The target was an integrase from Enterobacteriaceae.

Target sequence: MNNPTTGYLPLADEDYKMMAYISSLKGLLKPFKGKGEFELLENNARQVREMMEPLMRQLIQSAKNYPVRQLPLIFTIGPAPSGANFLRWRNQQNNKTGTPAFCHLIGDPKVPRRARDTLLEIERDRIVFNMQMSVLTFIIRQARECQEKMEQVEKLHRGQHPPEEND

Starting minibinder sequence: DSDESLREYERVIREYEARGYTPYTAKFYQGKDSRGRSVYLAFVFFTDKDGLIVARRQFMLYFDDN

Backbone model:
Amino acid sequence: MNNPTTGYLPLADEDYKMMAYISSLKGLLKPFKGKGEFELLENNARQVREMMEPLMRQLIQSAKNYPVRQLPLIFTIGPAPSGANFLRWRNQQNNKTGTPAFCHLIGDPKVPRRARDTLLEIERDRIVFNMQMSVLTFIIRQARECQEKMEQVEKLHRGQHPPEEND
Amino acid sequence: DSDESLREYERVIREYEARGYTPYTAKFYQGKDSRGRSVYLAFVFFTDKDGLIVARRQFMLYFDDN
Repeated sequence: MNNPTTGYLPLADEDYKMMAYISSLKGLLKPFKGKGEFELLENNARQVREMMEPLMRQLIQSAKNYPVRQLPLIFTIGPAPSGANFLRWRNQQNNKTGTPAFCHLIGDPKVPRRARDTLLEIERDRIVFNMQMSVLTFIIRQARECQEKMEQVEKLHRGQHPPEEND
Repeated sequence: DSDESLREYERVIREYEARGYTPYTAKFYQGKDSRGRSVYLAFVFFTDKDGLIVARRQFMLYFDDN
């Protein structure tokens, strides 16, 4: 019996359910009451970002199985200084990146219709995934900064009421 | 009860690890239930050696406070 994965596997609805956990405007536009709520936000966002790693690897590997291996394209993870990881295209023949790496293949009659349709499916997922990675990374940074600011507010309050006097 | 939910979670993890799959877990705090237990929603992905996801599981985990 032969069950090799031969085609692109997009993210499932269950994968997006997890990523949606911290992304709602309701969860971000609430009256944060202190440092602890920002710590929870940061921890949740970091956990989602870590879980995006196996998701990225599946997208890359399944795209490589079909159609990327059969084209002069590389689809890979590109790290950023922020700690984010992005899905990136490179064309091995012209060194173009992003959508320009493959757009000429979409109109090429020598490229099978299925491959052209799959490239567009991958690109839609890349756009969405990279946006989500950017949002999570920004949330992590903001939550950390707010923790530090809340801690400073707490120190200022303690300076008005020294702990020894308060018991 | 909380011991039963945690044992099932650990059993599933061990089952997939024994088959050579790698687990990835995220846990999201849900608050306390009516009995005062801390409740987490856990998501688990299992991957094969090539990085493909072979299973997705969800668990509701309950922890007694002390």

Every structure and every change in binding described here was computed, not measured.

Given Phe28Leu, the binder was predicted to bind the target better. On the binder's first strand, phenylalanine had rested against target Met18, Tyr21, Asn44 and Val48, while leucine kept only Asn44 and Val48. However, binder Ala26 now reached target Gln47, and the backbone of binder Tyr29 hydrogen-bonded to target Asn44. The smaller side chain may have let the strand settle closer. This candidate became the reference, the design on which further edits were made.

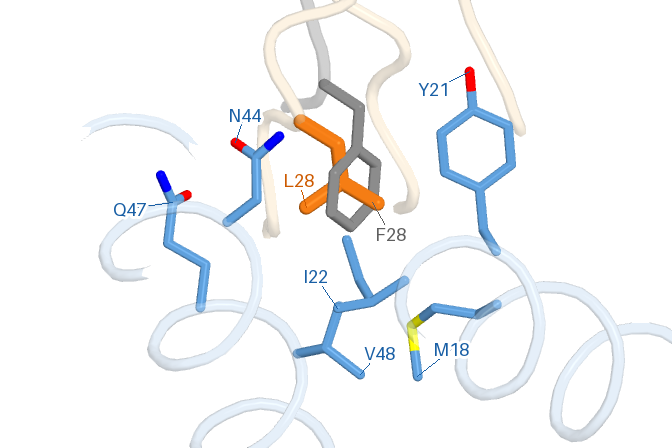
Phe28Leu, with the old side chain in gray, the new one in orange, and target residues including Met18, Tyr21, Asn44 and Val48 in blue. In every panel, a dashed line is a polar contact in that particular model; the text goes by what most predictions agree on, which may be fewer bonds.

The computed binding call for Ile53Val was a loss. In a binder loop, isoleucine had touched target Leu55 and Gln58. Valine preserved the packing and backbone hydrogen bond with Gln58 but, being a carbon shorter, missed Leu55. That hydrophobic contact probably mattered, and the reference kept isoleucine.

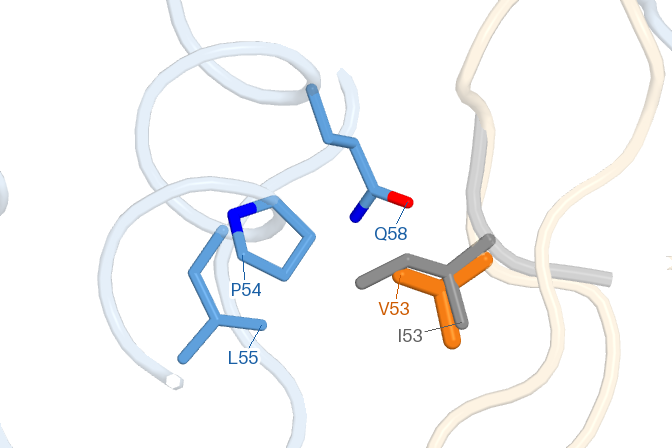
Ile53Val beside target Pro54, Leu55 and Gln58.

Following Tyr29Thr, the complex was predicted to be far less stable. The first-strand tyrosine had lain against target Leu40 while its backbone bonded to target Asn44. The candidate could not be placed reliably on the target, so its contacts were unknown. Threonine generally suits strands, but may have been a poor substitute for the broad ring. The edit was dropped.

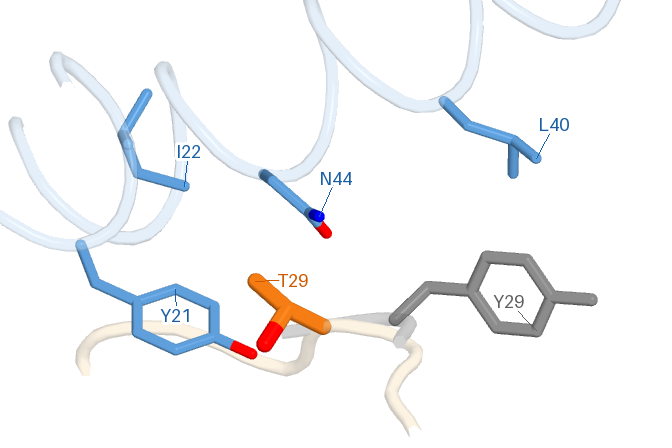
Tyr29Thr overlaid on the reference pose, near target Tyr21, Leu40 and Asn44.

With Gln30Leu and Ile53Gln together, the binder was expected to bind far worse. Leucine's side chain could not supply the hydrogen bond that first-strand Gln30 had made to target Tyr21, and the loop edit put a polar amide where isoleucine had met target Leu55. No trustworthy binding arrangement emerged. Either edit could have been responsible, and neither was kept.

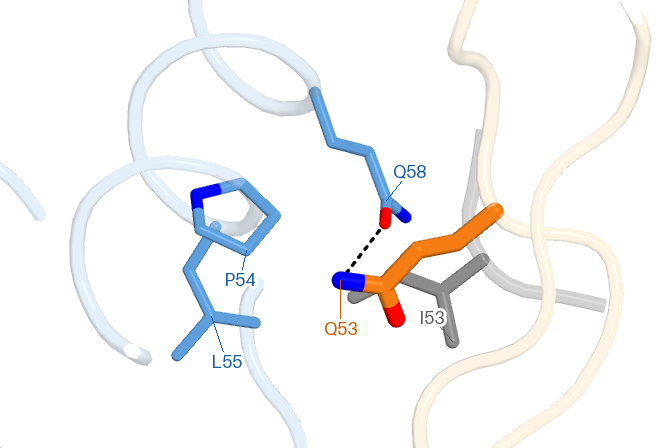
Ile53Gln beside target Pro54, Leu55 and Gln58.

For Gly51Tyr, the modelled result was a loss of binding. The loop glycine had only grazed target Pro54 and Gln58. Tyrosine reached target Arg57, but binder Leu52 lost its packing against target Gln58, as did binder Ile53 against target Leu55. Replacing flexible glycine with a bulky residue may have shifted the loop, so that the new contact came at its neighbours' expense. Glycine stayed.

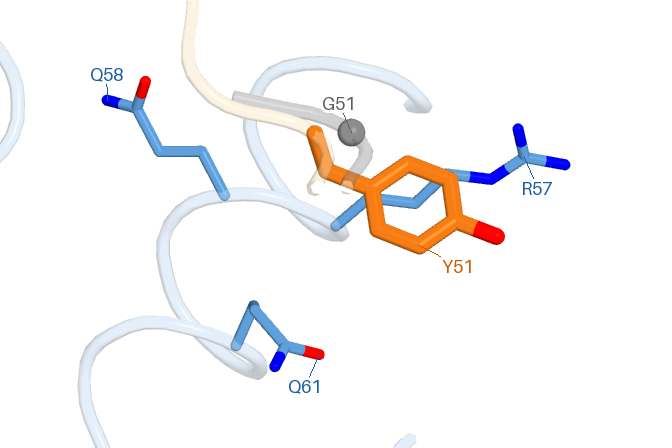
Gly51Tyr with target Arg57, Gln58 and Gln61.

After Phe45Tyr, the modelled complex was more stable. The ring, on the binder's second strand, still lay against target Met18, Met51, Pro54 and Leu55, and its added hydroxyl hydrogen-bonded to target Asp15. Gaining a polar partner while preserving the ring's hydrophobic fit apparently outweighed a lost contact between binder Tyr24 and target Met51. This candidate became the reference.

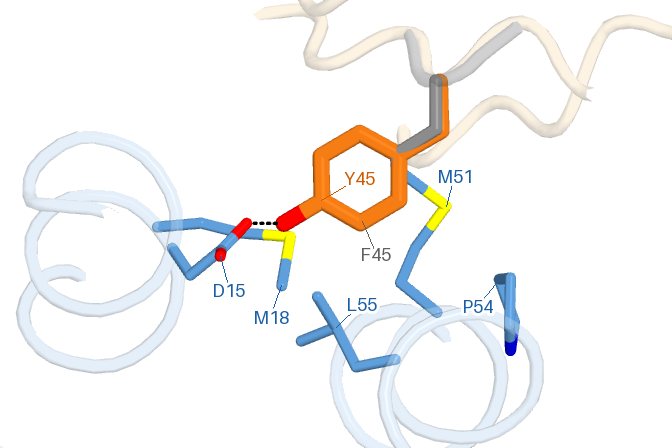
Phe45Tyr among target Asp15, Met18, Met51, Pro54 and Leu55.

A binder given Ala26Gln was predicted to bind much more weakly. Like alanine, glutamine at this first-strand position touched target Gln47 and Met51. It also hydrogen-bonded to target Glu50, and binder Arg56 gained packing against target Asp15. These added contacts did not explain the loss, though fitting a long polar side chain there may have been costly. Alanine was retained.

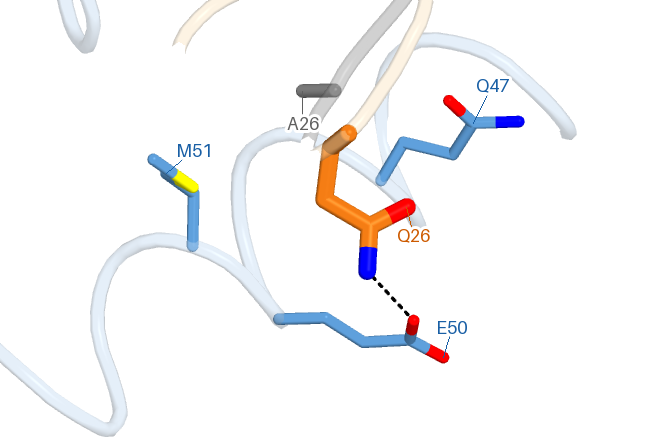
Ala26Gln next to target Gln47, Glu50 and Met51.

The computed call for Leu28Asn with Tyr45Asp was a large loss. In the reference, binder Leu28 touched target Tyr21, Asn44 and Val48, while binder Tyr45 covered the patch around target Met18 and Met51. The candidate had no dependable placement. Both edits removed hydrophobic surface, and aspartate may also have been repelled by target Asp15, but their effects could not be separated. Both were discarded.

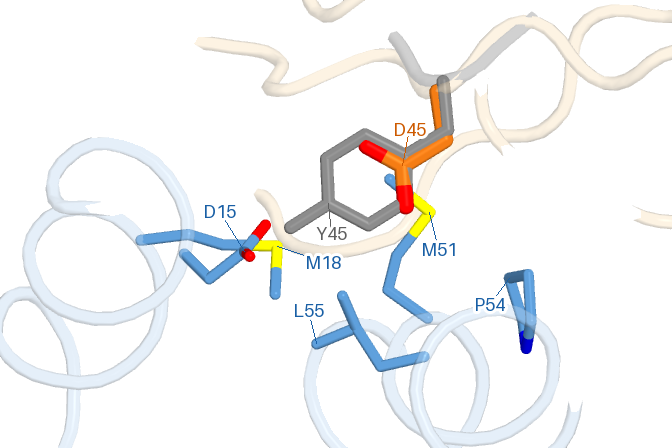
Tyr45Asp superimposed on the reference pose, with target Asp15, Met18, Met51 and Leu55.

Following Phe43Ser and Gln58Tyr, the complex was computed to be much less stable. Binder Phe43, on the second strand, had pressed against target Met18 and Tyr21, whereas binder Gln58, on the third, had made no consistent target contact. How the candidate would sit remained uncertain. Losing the phenylalanine ring was a plausible cause, although neither edit was tested alone. The reference was unchanged.

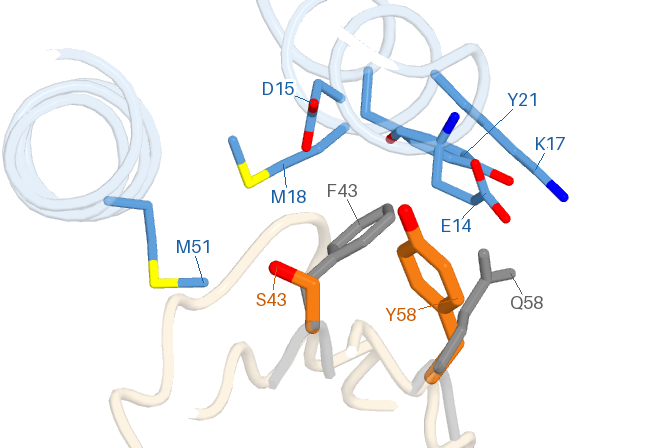
Phe43Ser and Gln58Tyr overlaid on the reference pose, with target residues including Asp15, Met18 and Tyr21.

With Leu41Gln and Asp48Asn, the binder was expected to bind better. Second-strand Gln41 leaned on target Tyr21 as leucine had, and binder loop position 48 made no lasting target contact before or after. Elsewhere, binder Leu28 gained target Gln47 and binder Gln30 hydrogen-bonded to the backbone of target Tyr21, while binder Tyr45 lost touch with target Pro54. The benefit may have come from a small reseating of the sheet, attributable to neither edit alone. Both were carried into the new reference.

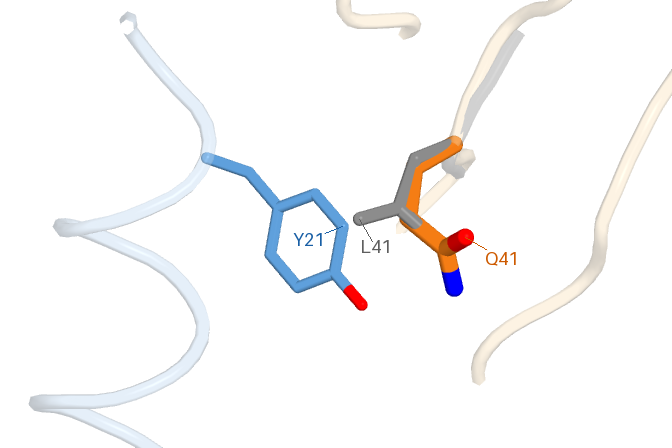
Leu41Gln beside target Tyr21.

The binding prediction for Leu28Phe with Arg56Lys was a large loss. The restored phenylalanine missed target Gln47. On the third strand, lysine kept arginine's salt bridge to target Asp15 but not its contact with target Glu14. Binder Tyr29 also lost its hold on target Leu40 and Asn44, and binder Gln30 its bond to the target Tyr21 backbone. The earlier comparison at position 28 suggested that phenylalanine contributed, but lysine's share was unclear. Neither edit was kept.

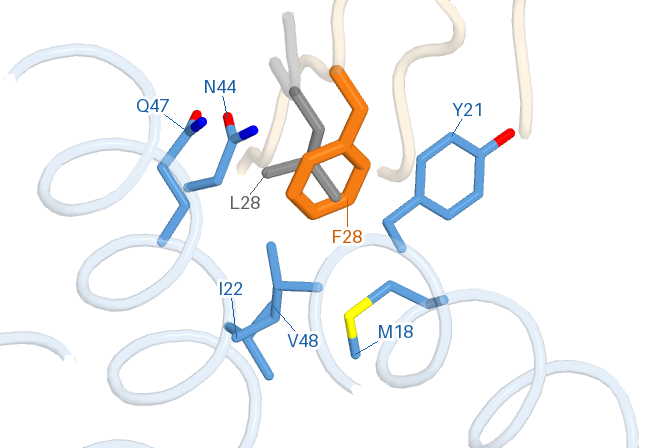
Leu28Phe among target Tyr21, Asn44, Gln47 and Val48.

After Leu28Trp, the predicted complex was far less stable. Tryptophan reached target Met18 but gave up target Gln47. The backbone of binder Tyr29 lost its bond to target Asn44, binder Phe43 came away from target Tyr21, and binder Gln30 switched from that tyrosine's backbone to its side chain. As with phenylalanine, a large ring seemed to hold the strand away from the target. Leucine remained.

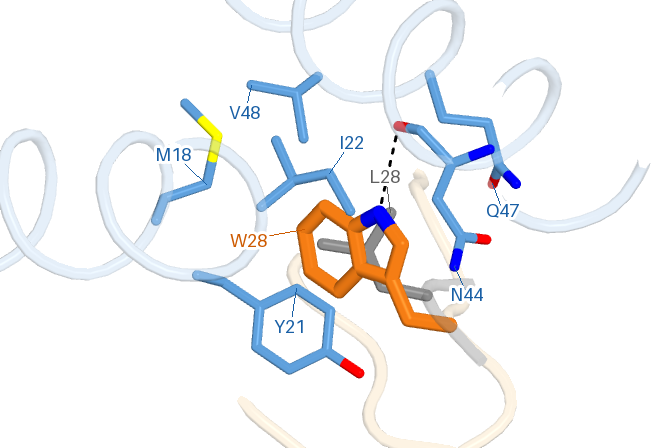
Leu28Trp with target Met18, Tyr21, Asn44, Gln47 and Val48.

Given Tyr29Asn and Arg56Lys, the binder was predicted to bind far worse. Asparagine preserved tyrosine's contacts with target Leu40 and Asn44, while lysine again held target Asp15 without touching Glu14. Binder Leu28 lost target Gln47, and binder Gln30 lost its bond to the target Tyr21 backbone. Both lysine candidates had fared poorly, which cast suspicion on that edit without isolating it. The pair was set aside.

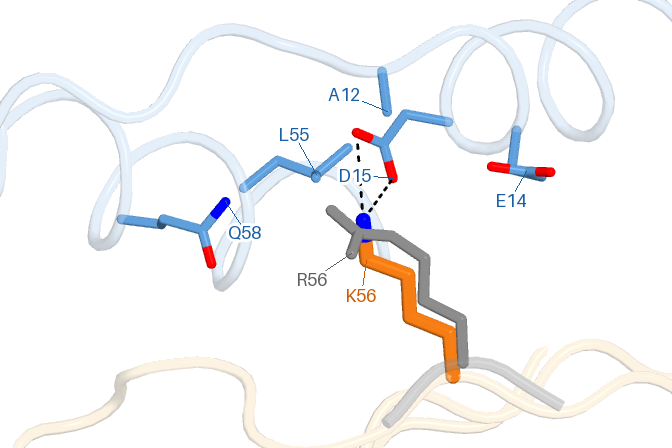
Arg56Lys near target Ala12, Glu14 and Asp15.

The modelled binding call for Ala26Leu was a large loss. Leucine added target Met18 and Val48 to alanine's contacts, but its neighbours along the strand suffered. Binder Leu28 left target Gln47, binder Tyr29 lost its bond to target Asn44, and binder Gln30 traded the backbone of target Tyr21 for its side chain. Since both polar glutamine and nonpolar leucine were disfavoured here, size was the likelier problem. Alanine stayed.

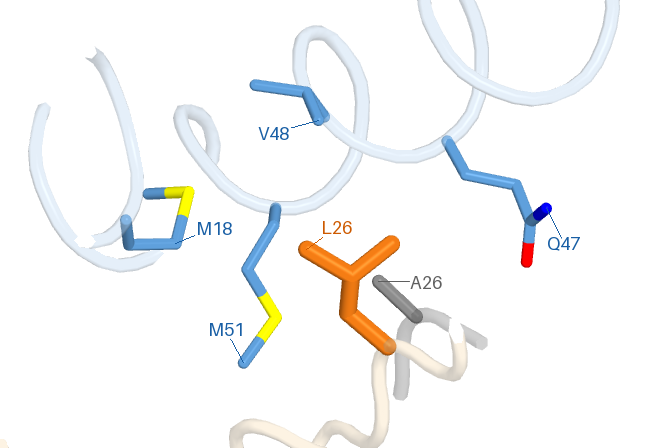
Ala26Leu among target Met18, Gln47, Val48 and Met51.

Following Phe43Ile, the complex was expected to be less stable. Isoleucine kept target Met18 but lost target Tyr21, which also parted from binder Gln41. Binder Gln30 moved its hydrogen bond from that tyrosine's backbone to its side chain, and the backbone of binder Tyr29 gained a bond to the same residue. These bonds apparently could not make up for a flat ring spanning both target residues. The reference kept phenylalanine.

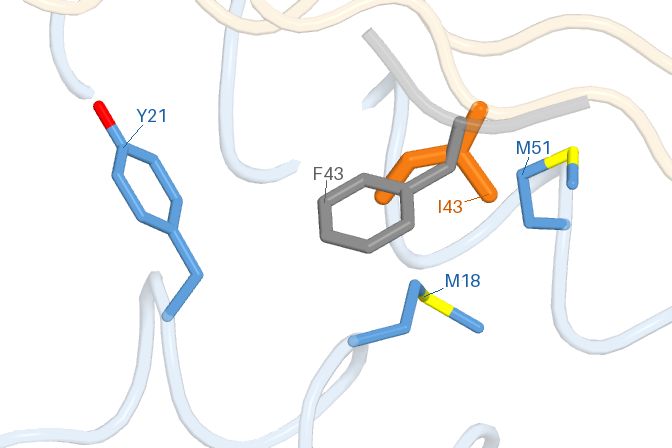
Phe43Ile beside target Met18, Tyr21 and Met51.

With Arg56Asn, the binder was predicted to bind much worse. Short, neutral asparagine lost the salt bridge to target Asp15 and only brushed target Glu14. Binder Gln41 gained a hydrogen bond to target Tyr21, but binder Gln30 lost its bond to that residue's backbone, and binder Leu28 lost target Gln47. This acidic part of the target appeared to favour a long, positively charged partner. Arginine was retained.

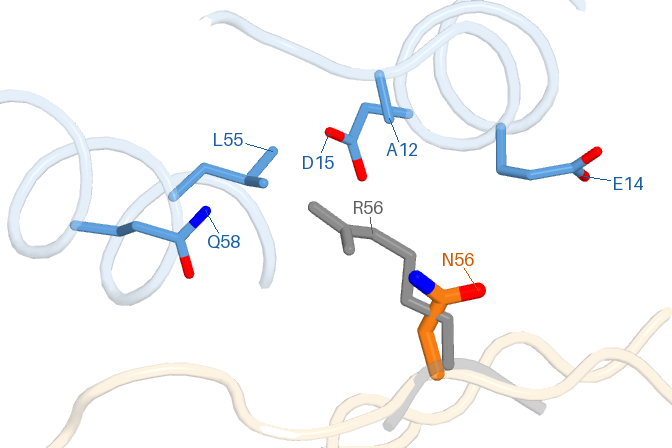
Arg56Asn near target Ala12, Glu14 and Asp15.

The best design overall combined Phe28Leu, Leu41Gln, Phe45Tyr and Asp48Asn. It was predicted to bind far better than the starting minibinder, and its interface was modelled with confidence.

Final sequence: DSDESLREYERVIREYEARGYTPYTAKLYQGKDSRGRSVYQAFVYFTNKDGLIVARRQFMLYFDDN

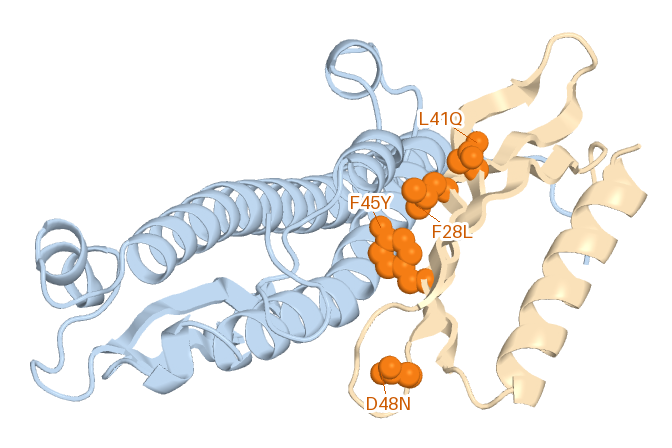
The whole final complex, with the target in pale blue, the binder in pale orange and the side chains that differ from the start as orange spheres.

The predictions favoured a sheet seated closely against the target's helices. On the binder's first strand, that meant a small Ala26 against target Gln47 and Met51, a medium aliphatic Leu28 against target Val48, and Tyr29 beside target Leu40. Hydrogen bonds ran from the backbones of binder Lys27 and Tyr29 to target Gln47 and Asn44, and from binder Gln30 to the target Tyr21 backbone.

On the second strand, aromatic rings were preferred: binder Phe43 across target Met18 and Tyr21, and binder Tyr45 over target Met18, Met51 and Leu55, with its hydroxyl reaching Asp15. Binder Ile53 supplied the hydrophobic reach to target Leu55, and binder Arg56 the length and charge for target Glu14 and Asp15. Binder Gln41 and Asn48 were supported only as a pair.

The predictions argued against enlarging binder positions 26 and 51, placing rings at 28 or threonine at 29, shrinking 43 or 53, and removing the charge at 56. They also gave reason to distrust a new contact whenever it cost neighbouring residues their packing or backbone hydrogen bonds.